Nanobody design against an MmcQ/YjbR family protein

The surface covered by this nanobody was a largely aromatic and aliphatic patch, built from loops and strands, on an MmcQ/YjbR family DNA-binding protein from Coriobacteriia. Every structure here was computed, and every verdict on binding is a prediction from a modeled interface, not a measurement.

Target: MTRDELLALVADRYQTTPEHLWERWPGYAVLRNTSNQKWYGVVMDVPAGRLGLEDAAPDERVDILNVKVDPDDSLVLRLSQDILPAYHMSRRNWVSVRLARVPGELVGELIETSRRLTA

Starting nanobody: AVQLQASGGGFVQPGGSLRLSCAASGFILGLETMGWFRQAPGKEREFVSAINWDDGSTYYADSVKGRFTISRDNSKNTVYLQMNSLRAEDTATYYCARSLFTSSPAVIEAGLYPVWGQGTQVTVSS

Predicted structure:
Amino acid sequence: MTRDELLALVADRYQTTPEHLWERWPGYAVLRNTSNQKWYGVVMDVPAGRLGLEDAAPDERVDILNVKVDPDDSLVLRLSQDILPAYHMSRRNWVSVRLARVPGELVGELIETSRRLTA
Amino acid sequence: AVQLQASGGGFVQPGGSLRLSCAASGFILGLETMGWFRQAPGKEREFVSAINWDDGSTYYADSVKGRFTISRDNSKNTVYLQMNSLRAEDTATYYCARSLFTSSPAVIEAGLYPVWGQGTQVTVSS
């Protein structure tokens, strides 16, 4: 799933408008639950080397989506090579999804779960 | 918009104590970390301490460990920095800030804090 497809999905399903809070990281965007103002996702472009990825150049920017997960599911989800320990957030409660590598159906399910957990 | 108000600065002798507070007002953006940074004249802004709002985890710069204690009062949406055993090198303007990020590398990075309060001056002098 591409970044643009993700942003279109959350706009259509949840009326989410991405919020860009960081001038130095213009690719960072917050996905906020409109009913309670809590975030349910953070989209980031991160150098592959910072993620420990071996299938990309270290300076190549990779799009990730951070989503909240049930802690009991975190380790099982991370058995996939494309679901990573959360970047910048608690690895117990969050995972980083490598957007380009994960099917859109799974991304949609992970987003739906994250919204329920942040409701 | 979220606004942060830092207070509690002042003049104190070496070995003395001060308690800073940072109160948040306005819309809460769902920010998970409150951090304290400081800046002495002619120096870069540096990390002092942070607290994760969700699980209460605390972080301290090495220069303040054992002397400073960060705490929170959820009922007042306020974070406190208790500063004990103050030294001349603790003299600075102290700022509070809030961020979404909760990991150790992110909580020490000032650039990853999108929301900042006005500073409060701490002066440690005999």
């Amino acid at each position: 799933m591409t970044r643009d497809e993700l942003l279109a999905l959350v706009a259509d399903r949840y009326q989410t408008t991405p919020e860009h809070l960081w001038e130095r990281w213009p690719g960072y965007a917050v996905l906020r639950n409109t009913s309670n103002q809590k975030w349910y996702g953070v989209v980031m472009d991160v150098p592959a080397g910072r993620l420990g990825l071996e299938d990309a150049a270290p300076d190549e920017r990779v799009d990730i989506l951070n989503v909240k997960v049930d802690p009991d599911d975190s380790l099982v989800l991370r058995l996939s090579q494309d679901i990573l320990p959360a970047y910048h957030m608690s690895r117990r409660n969050w995972v980083s999804v490598r957007l380009a590598r994960v099917p859109g159906e799974l991304v949609g399910e992970l987003i739906e779960t994250s919204r329920r957990l942040t409701a | 918009a979220v606004q942060l108000q830092a207070s509690g600065g002042g003049f104190v002798q070496p070995g003395g104590s001060l308690r800073l507070s940072c109160a948040a007002s306005g819309f809460i953006l769902g920010l998970e970390t409150m951090g304290w940074f400081r800046q002495a004249p002619g120096k870069e802004r540096e990390f002092v301490s942070a607290i994760n709002w969700d699980d209460g985890s605390t972080y301290y710069a090495d220069s303040v460990k054992g002397r400073f204690t960060i705490s929170r009062d959820n009922s007042k949406n306020t974070v406190y920095l208790q500063m004990n055993s103050l030294r001349a090198e603790d003299t600075a303007t102290y700022y509070c800030a809030r961020s979404l990020f909760t990991s150790s590398p992110a909580v020490i990075e000032a650039g990853l804090y999108p929301v900042w309060g006005q500073g409060t001056q701490v002066t440690v002098s005999s």

Numbering is sequential along each chain and follows no antibody scheme. At the start, the binder engaged mainly through CDR3. Its F101 sat among target W22, Y28, V42, M44, H88 and M89, while T102 and S103 made main-chain hydrogen bonds with target H88. Binder L100 lay against target W39, A106 against H88, L112 against W22 and W25, and P114 against L21 and W22. All changes below were in the binder, each made on the best design so far, the incumbent.

Mutant 1. L100→W + T102→Y + S103→V seemed to hurt predicted binding badly. L100 had rested on target W39, and the other two residues had paired with the backbone of target H88. The mutant could not be placed reliably. Larger side chains may have crowded this close approach, though no single change could be blamed.

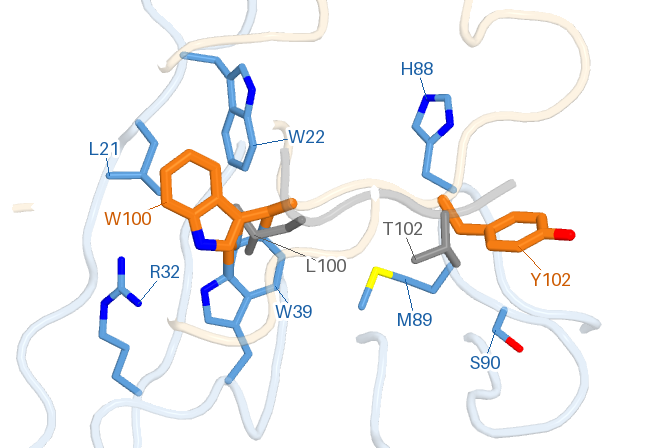
L100→W and T102→Y near target W22, W39 and H88, with old side chains in gray, new ones in orange and target residues in blue. Dashes in these pictures mark polar contacts in a single prediction; the text counts only contacts that most of the models share.

Mutant 2. L29→Y + L100→F + F101→R was compared with the incumbent, and its predicted binding was judged far worse. L29, in CDR1, had only grazed target W39, whereas F101 had filled a hydrophobic site. No dependable pose emerged, but the cost of burying an arginine there is a plausible explanation.

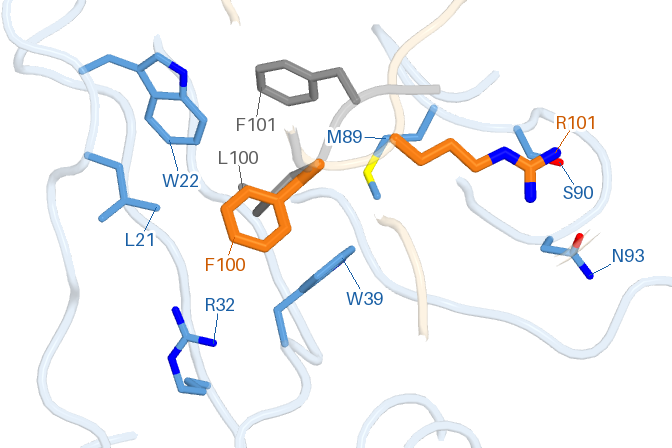
F101→R and L100→F, laid onto the earlier design's pose, near target W22, W39 and M89.

Mutant 3. After G30→L + T102→Y, modeled binding deteriorated. G30 in CDR1 had brushed target W39, and T102 had hydrogen-bonded to target H88 and S90. Both changes added bulk, and the first also removed glycine's backbone freedom. Without a trustworthy pose, I could not separate these effects.

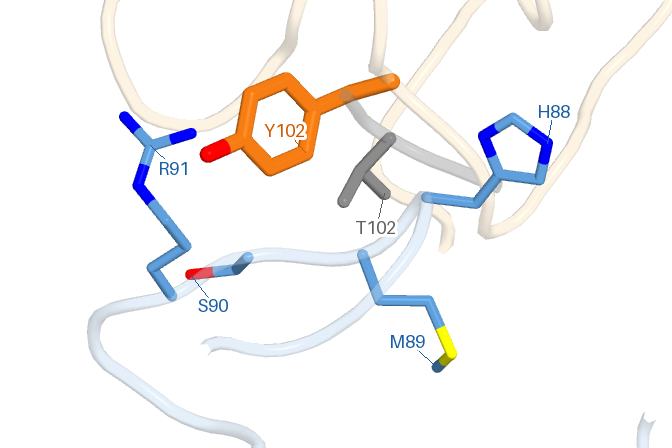
T102→Y beside target H88, M89, S90 and R91.

Mutant 4. With L31→F + F101→L, the predicted grip on the target loosened. L31 had been marginal to the interface, near target W39, and the new contacts were uncertain. Leucine kept position 101 hydrophobic but probably could not match the broad, flat surface of the ring.

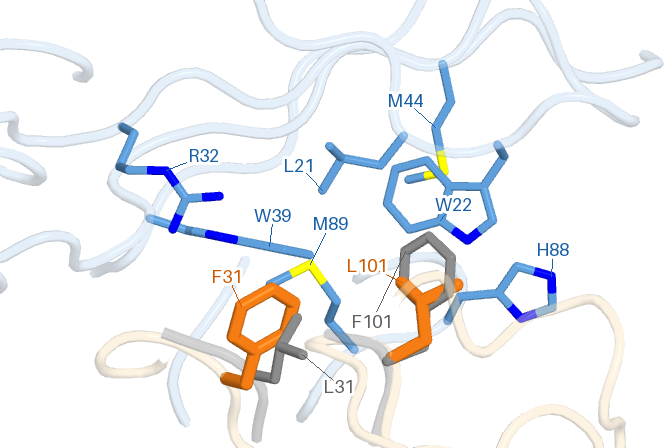
F101→L and L31→F with target W22, W39, M44 and H88.

Mutant 5. When F101→L + A106→Q was modeled, the complex was greatly destabilized. The binder again lacked a well-defined placement. Along with the loss of the ring, a long polar side chain replaced the methyl group that had touched target H88. Both F101→L mutants had now lost ground, which implicated that change without isolating it.

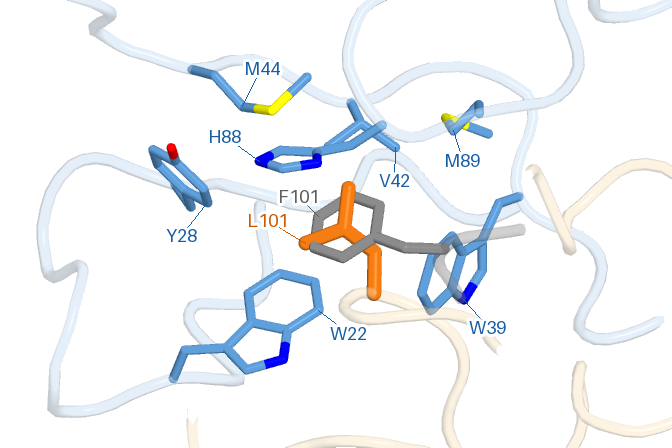
F101→L among target W22, Y28, V42, M44, H88 and M89.

Mutant 6. L29→S + T102→S seemed not to matter for predicted binding. S29 traded a glancing contact with target W39 for one with target K38. S102 kept threonine's hydrogen bonds to the backbone of target H88 and S90, suggesting that the methyl group was dispensable. The starting design remained the incumbent.

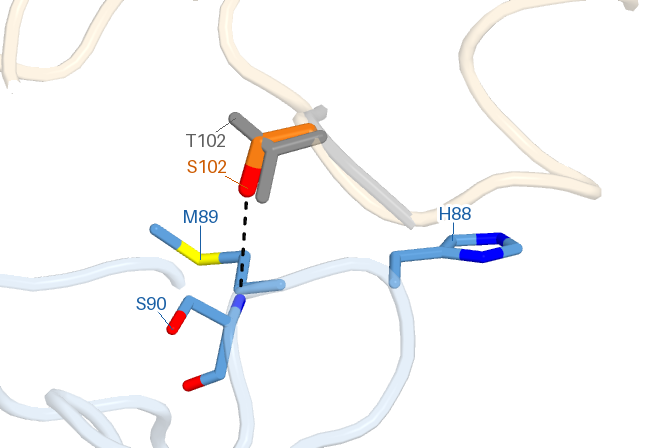
T102→S beside target H88, M89 and S90.

Mutant 7. Set against the incumbent, L100→P + S103→D was predicted to bind better. P100 kept the contact with target W39 and added target W22. Proline sits well against tryptophan rings and may also have stiffened CDR3. D103 still touched and hydrogen-bonded to target H88, though no longer backbone to backbone. Either change could have supplied the gain, and both were carried forward.

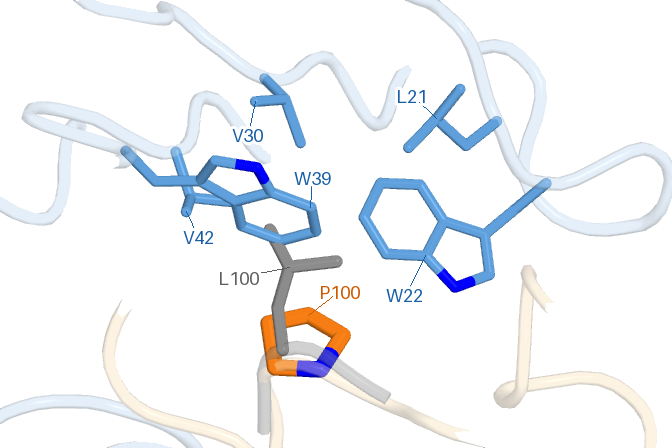
L100→P with target W22, W39 and V42.

Mutant 8. Computed binding after T102→K + P114→R deteriorated sharply. T102 had paired with the main chain of target H88, and P114 had lain against target L21 and W22. The model gave no reliable arrangement, but long cationic side chains were presumably ill suited to a close backbone pairing and a nonpolar patch.

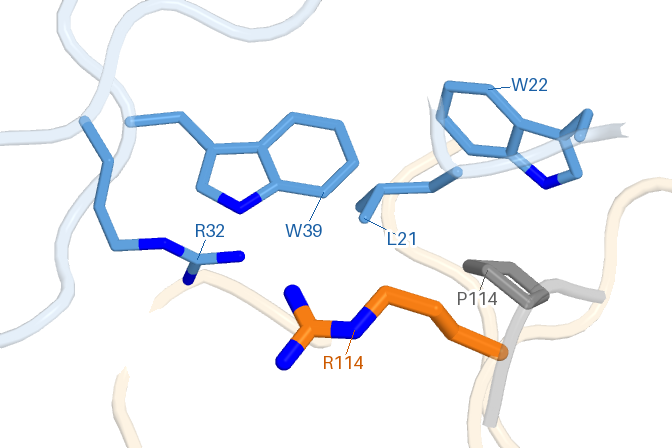
P114→R near target L21, W22, R32 and W39.

Mutant 9. The predicted grip of L29→T + L31→V + Y113→S loosened greatly. L29 had only skimmed target Q37 and W39, and Y113 target W22, while L31 had no persistent partner. These contacts did not explain the loss, and the mutant's own were unresolved. Perhaps the residues supported the binder's loop conformations.

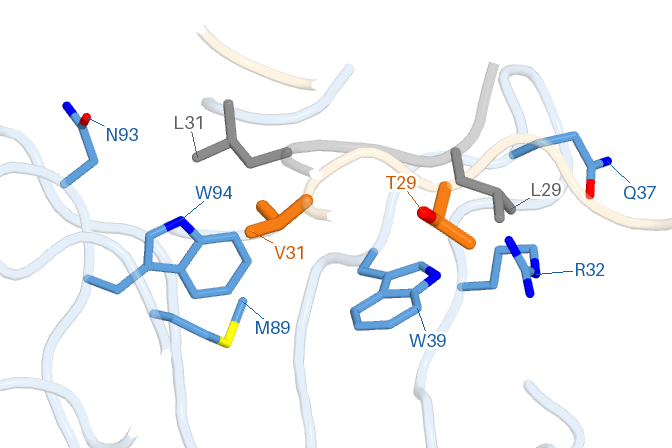
L29→T and L31→V with target R32, Q37 and W39.

Mutant 10. When G30→S + F101→Y was modeled, the complex was strongly destabilized. No convincing pose remained. F101 had been surrounded by target W22, Y28, M44, H88 and M89, where an added hydroxyl may have found neither room nor a partner. Losing the glycine near target W39 could also have contributed.

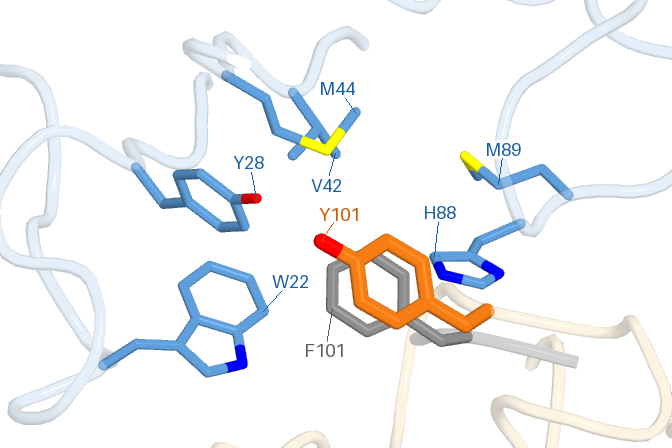
F101→Y among target W22, Y28, M44, H88 and M89.

Mutant 11. L31→I + P114→F appeared to hurt binding in the prediction. Neither residue at position 31 made lasting contact. F114 kept target L21 but exchanged target W22 for W39, so the compact proline seemed the better fit beside W22. The incumbent was still mutant 7.

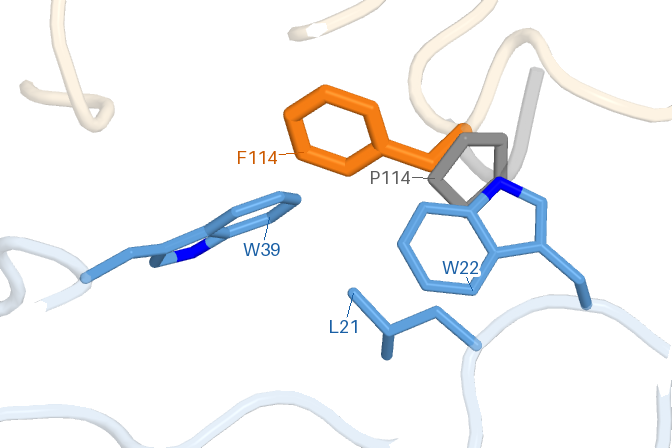
P114→F with target L21, W22 and W39.

Mutant 12. T102→S + D103→S + E109→R was weighed against the incumbent, and its predicted binding was judged better. S102 regained the hydrogen bond to the backbone of target S90, which the incumbent lacked, and the restored S103 paired again with the main chain of target H88 while touching M89. R109 gave up a salt bridge to target R24 and a contact with W25, and lay near target R50, an apparently unfavorable trade. Elsewhere, binder D54 in CDR2 gained a salt bridge to target K68, binder E32 met target W39, and binder L112 reached target H88. The benefit could not be assigned to one change, and all three were carried forward.

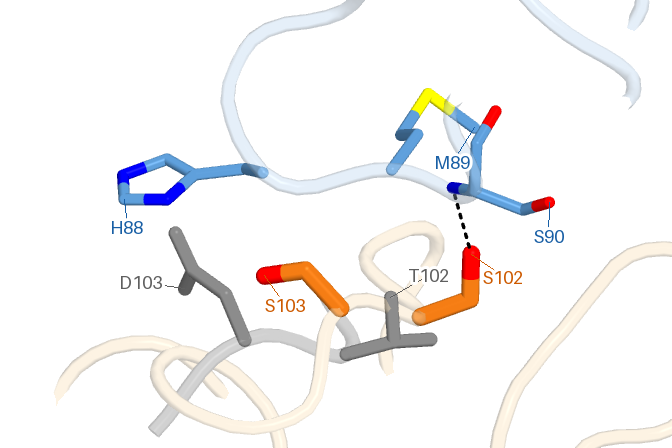
T102→S and D103→S along target H88, M89 and S90.

Mutant 13. After F101→W + S102→R, predicted binding deteriorated severely. The mutant had no credible placement. An indole may have been too large for the site between target Y28, M44 and M89, and arginine may have disrupted serine's close hydrogen bonding to target H88 and S90.

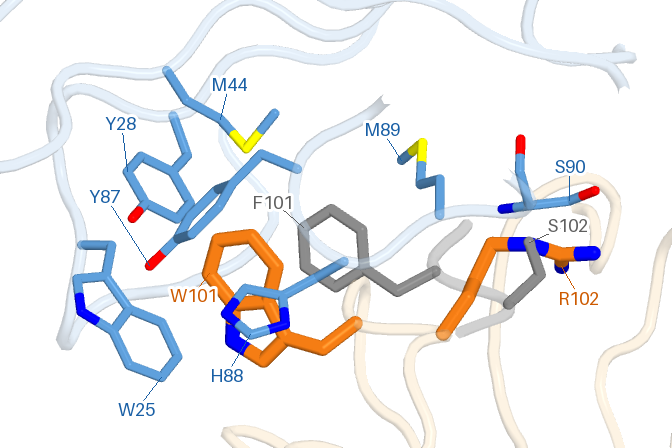
F101→W and S102→R near target Y28, M44, H88 and S90.

Mutant 14. With R98→K + Y113→W, the modeled grip loosened markedly. R98, at the base of CDR3, had leaned on target W39 close to the like charge of target R32, and lysine retained that charge. Y113 had scarcely reached target W22, yet both mutants altering it fared badly, hinting at a structural role. The pose was too uncertain to say more.

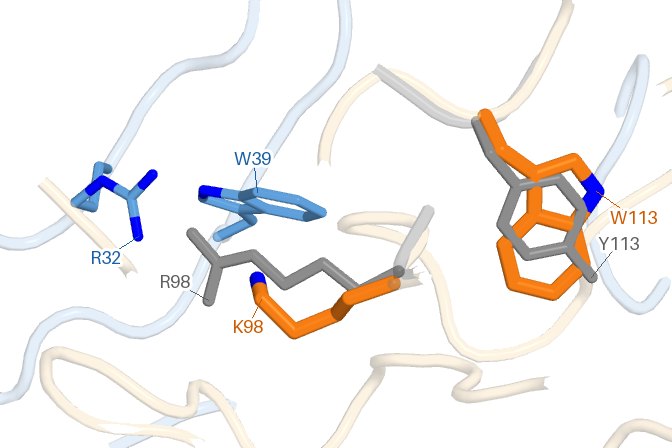
R98→K and Y113→W, laid onto the earlier design's pose, with target R32 and W39.

Mutant 15. When L31→Q + L112→M + P114→W was modeled, the complex was heavily destabilized. Q31 left target T118 for K38 and W39, hydrogen-bonding to the latter's backbone. W114 extended onto target V30 and W39, and binder S103 gained a hydrogen bond to target H88. However, M112 lost contact with H88, and the salt bridge from binder D54 to target K68 disappeared. The new contacts may have come at the expense of the overall fit.

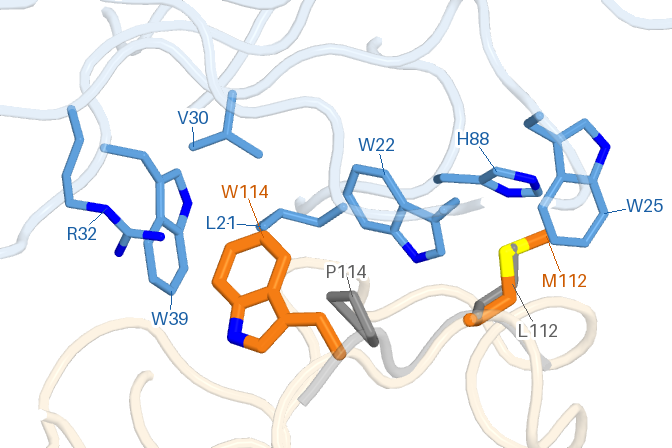
P114→W and L112→M with target L21, W22, W25, W39 and H88.

Mutant 16. M34→V + R98→M seemed to help predicted binding. Neither new side chain touched the target consistently, nor had M34 in CDR1. Replacing R98 sacrificed a contact with target W39 but removed a positive charge beside target R32, which the earlier lysine had not done. Relief of repulsion is a reasonable inference, although V34 may have acted within the nanobody's fold. Both changes were kept.

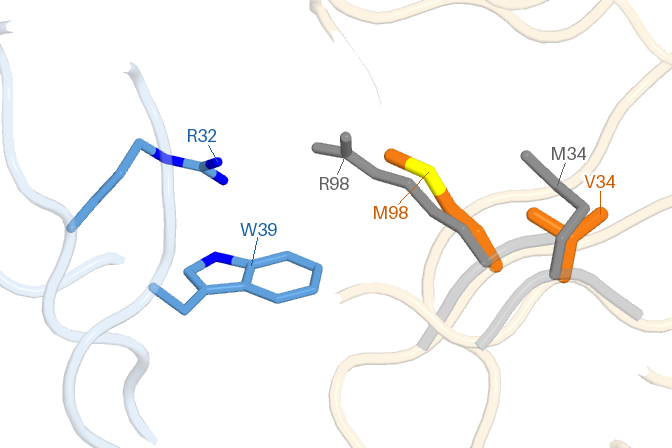
R98→M and M34→V with target R32 and W39.

Mutant 16 was the best design overall, differing from the start by M34→V + R98→M + L100→P + T102→S + E109→R. It was predicted to bind far better than the starting nanobody, and its interface was modeled with moderate confidence.

Final nanobody: AVQLQASGGGFVQPGGSLRLSCAASGFILGLETVGWFRQAPGKEREFVSAINWDDGSTYYADSVKGRFTISRDNSKNTVYLQMNSLRAEDTATYYCAMSPFSSSPAVIRAGLYPVWGQGTQVTVSS

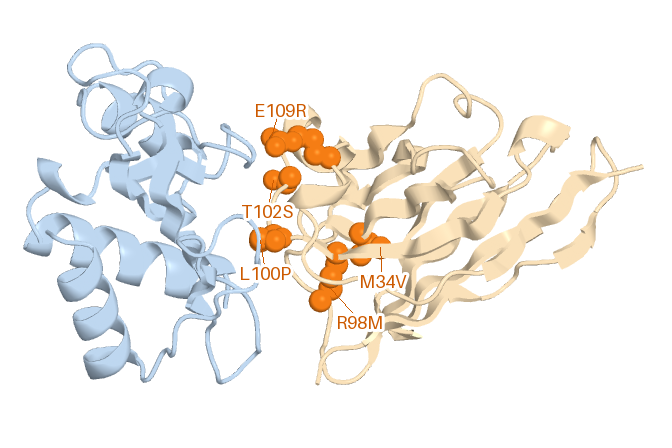
The whole final complex, with the target in pale blue, the binder in pale orange and side chains that differ from the start as orange spheres.

For this target, the predictions favored a CDR3 centered on phenylalanine at 101, seated among target W22, Y28, V42, M44, H88 and M89. Around it they favored compact nonpolar residues: P100 against target W22, W39 and V42, A106 against H88, L112 against W25 and H88, and P114 against L21 and W22. Small hydroxyl-bearing residues at binder 102 and 103 suited hydrogen bonding to the target backbone at H88 and S90. The best design also had a neutral residue at 98 and a salt bridge from D54 to target K68.

The predictions argued against replacing binder F101, even with another aromatic, against large side chains at 102 or 114, and against assuming that lightly contacting residues such as G30 and Y113 were free to vary. Because every mutant combined changes, each of these preferences remains an inference.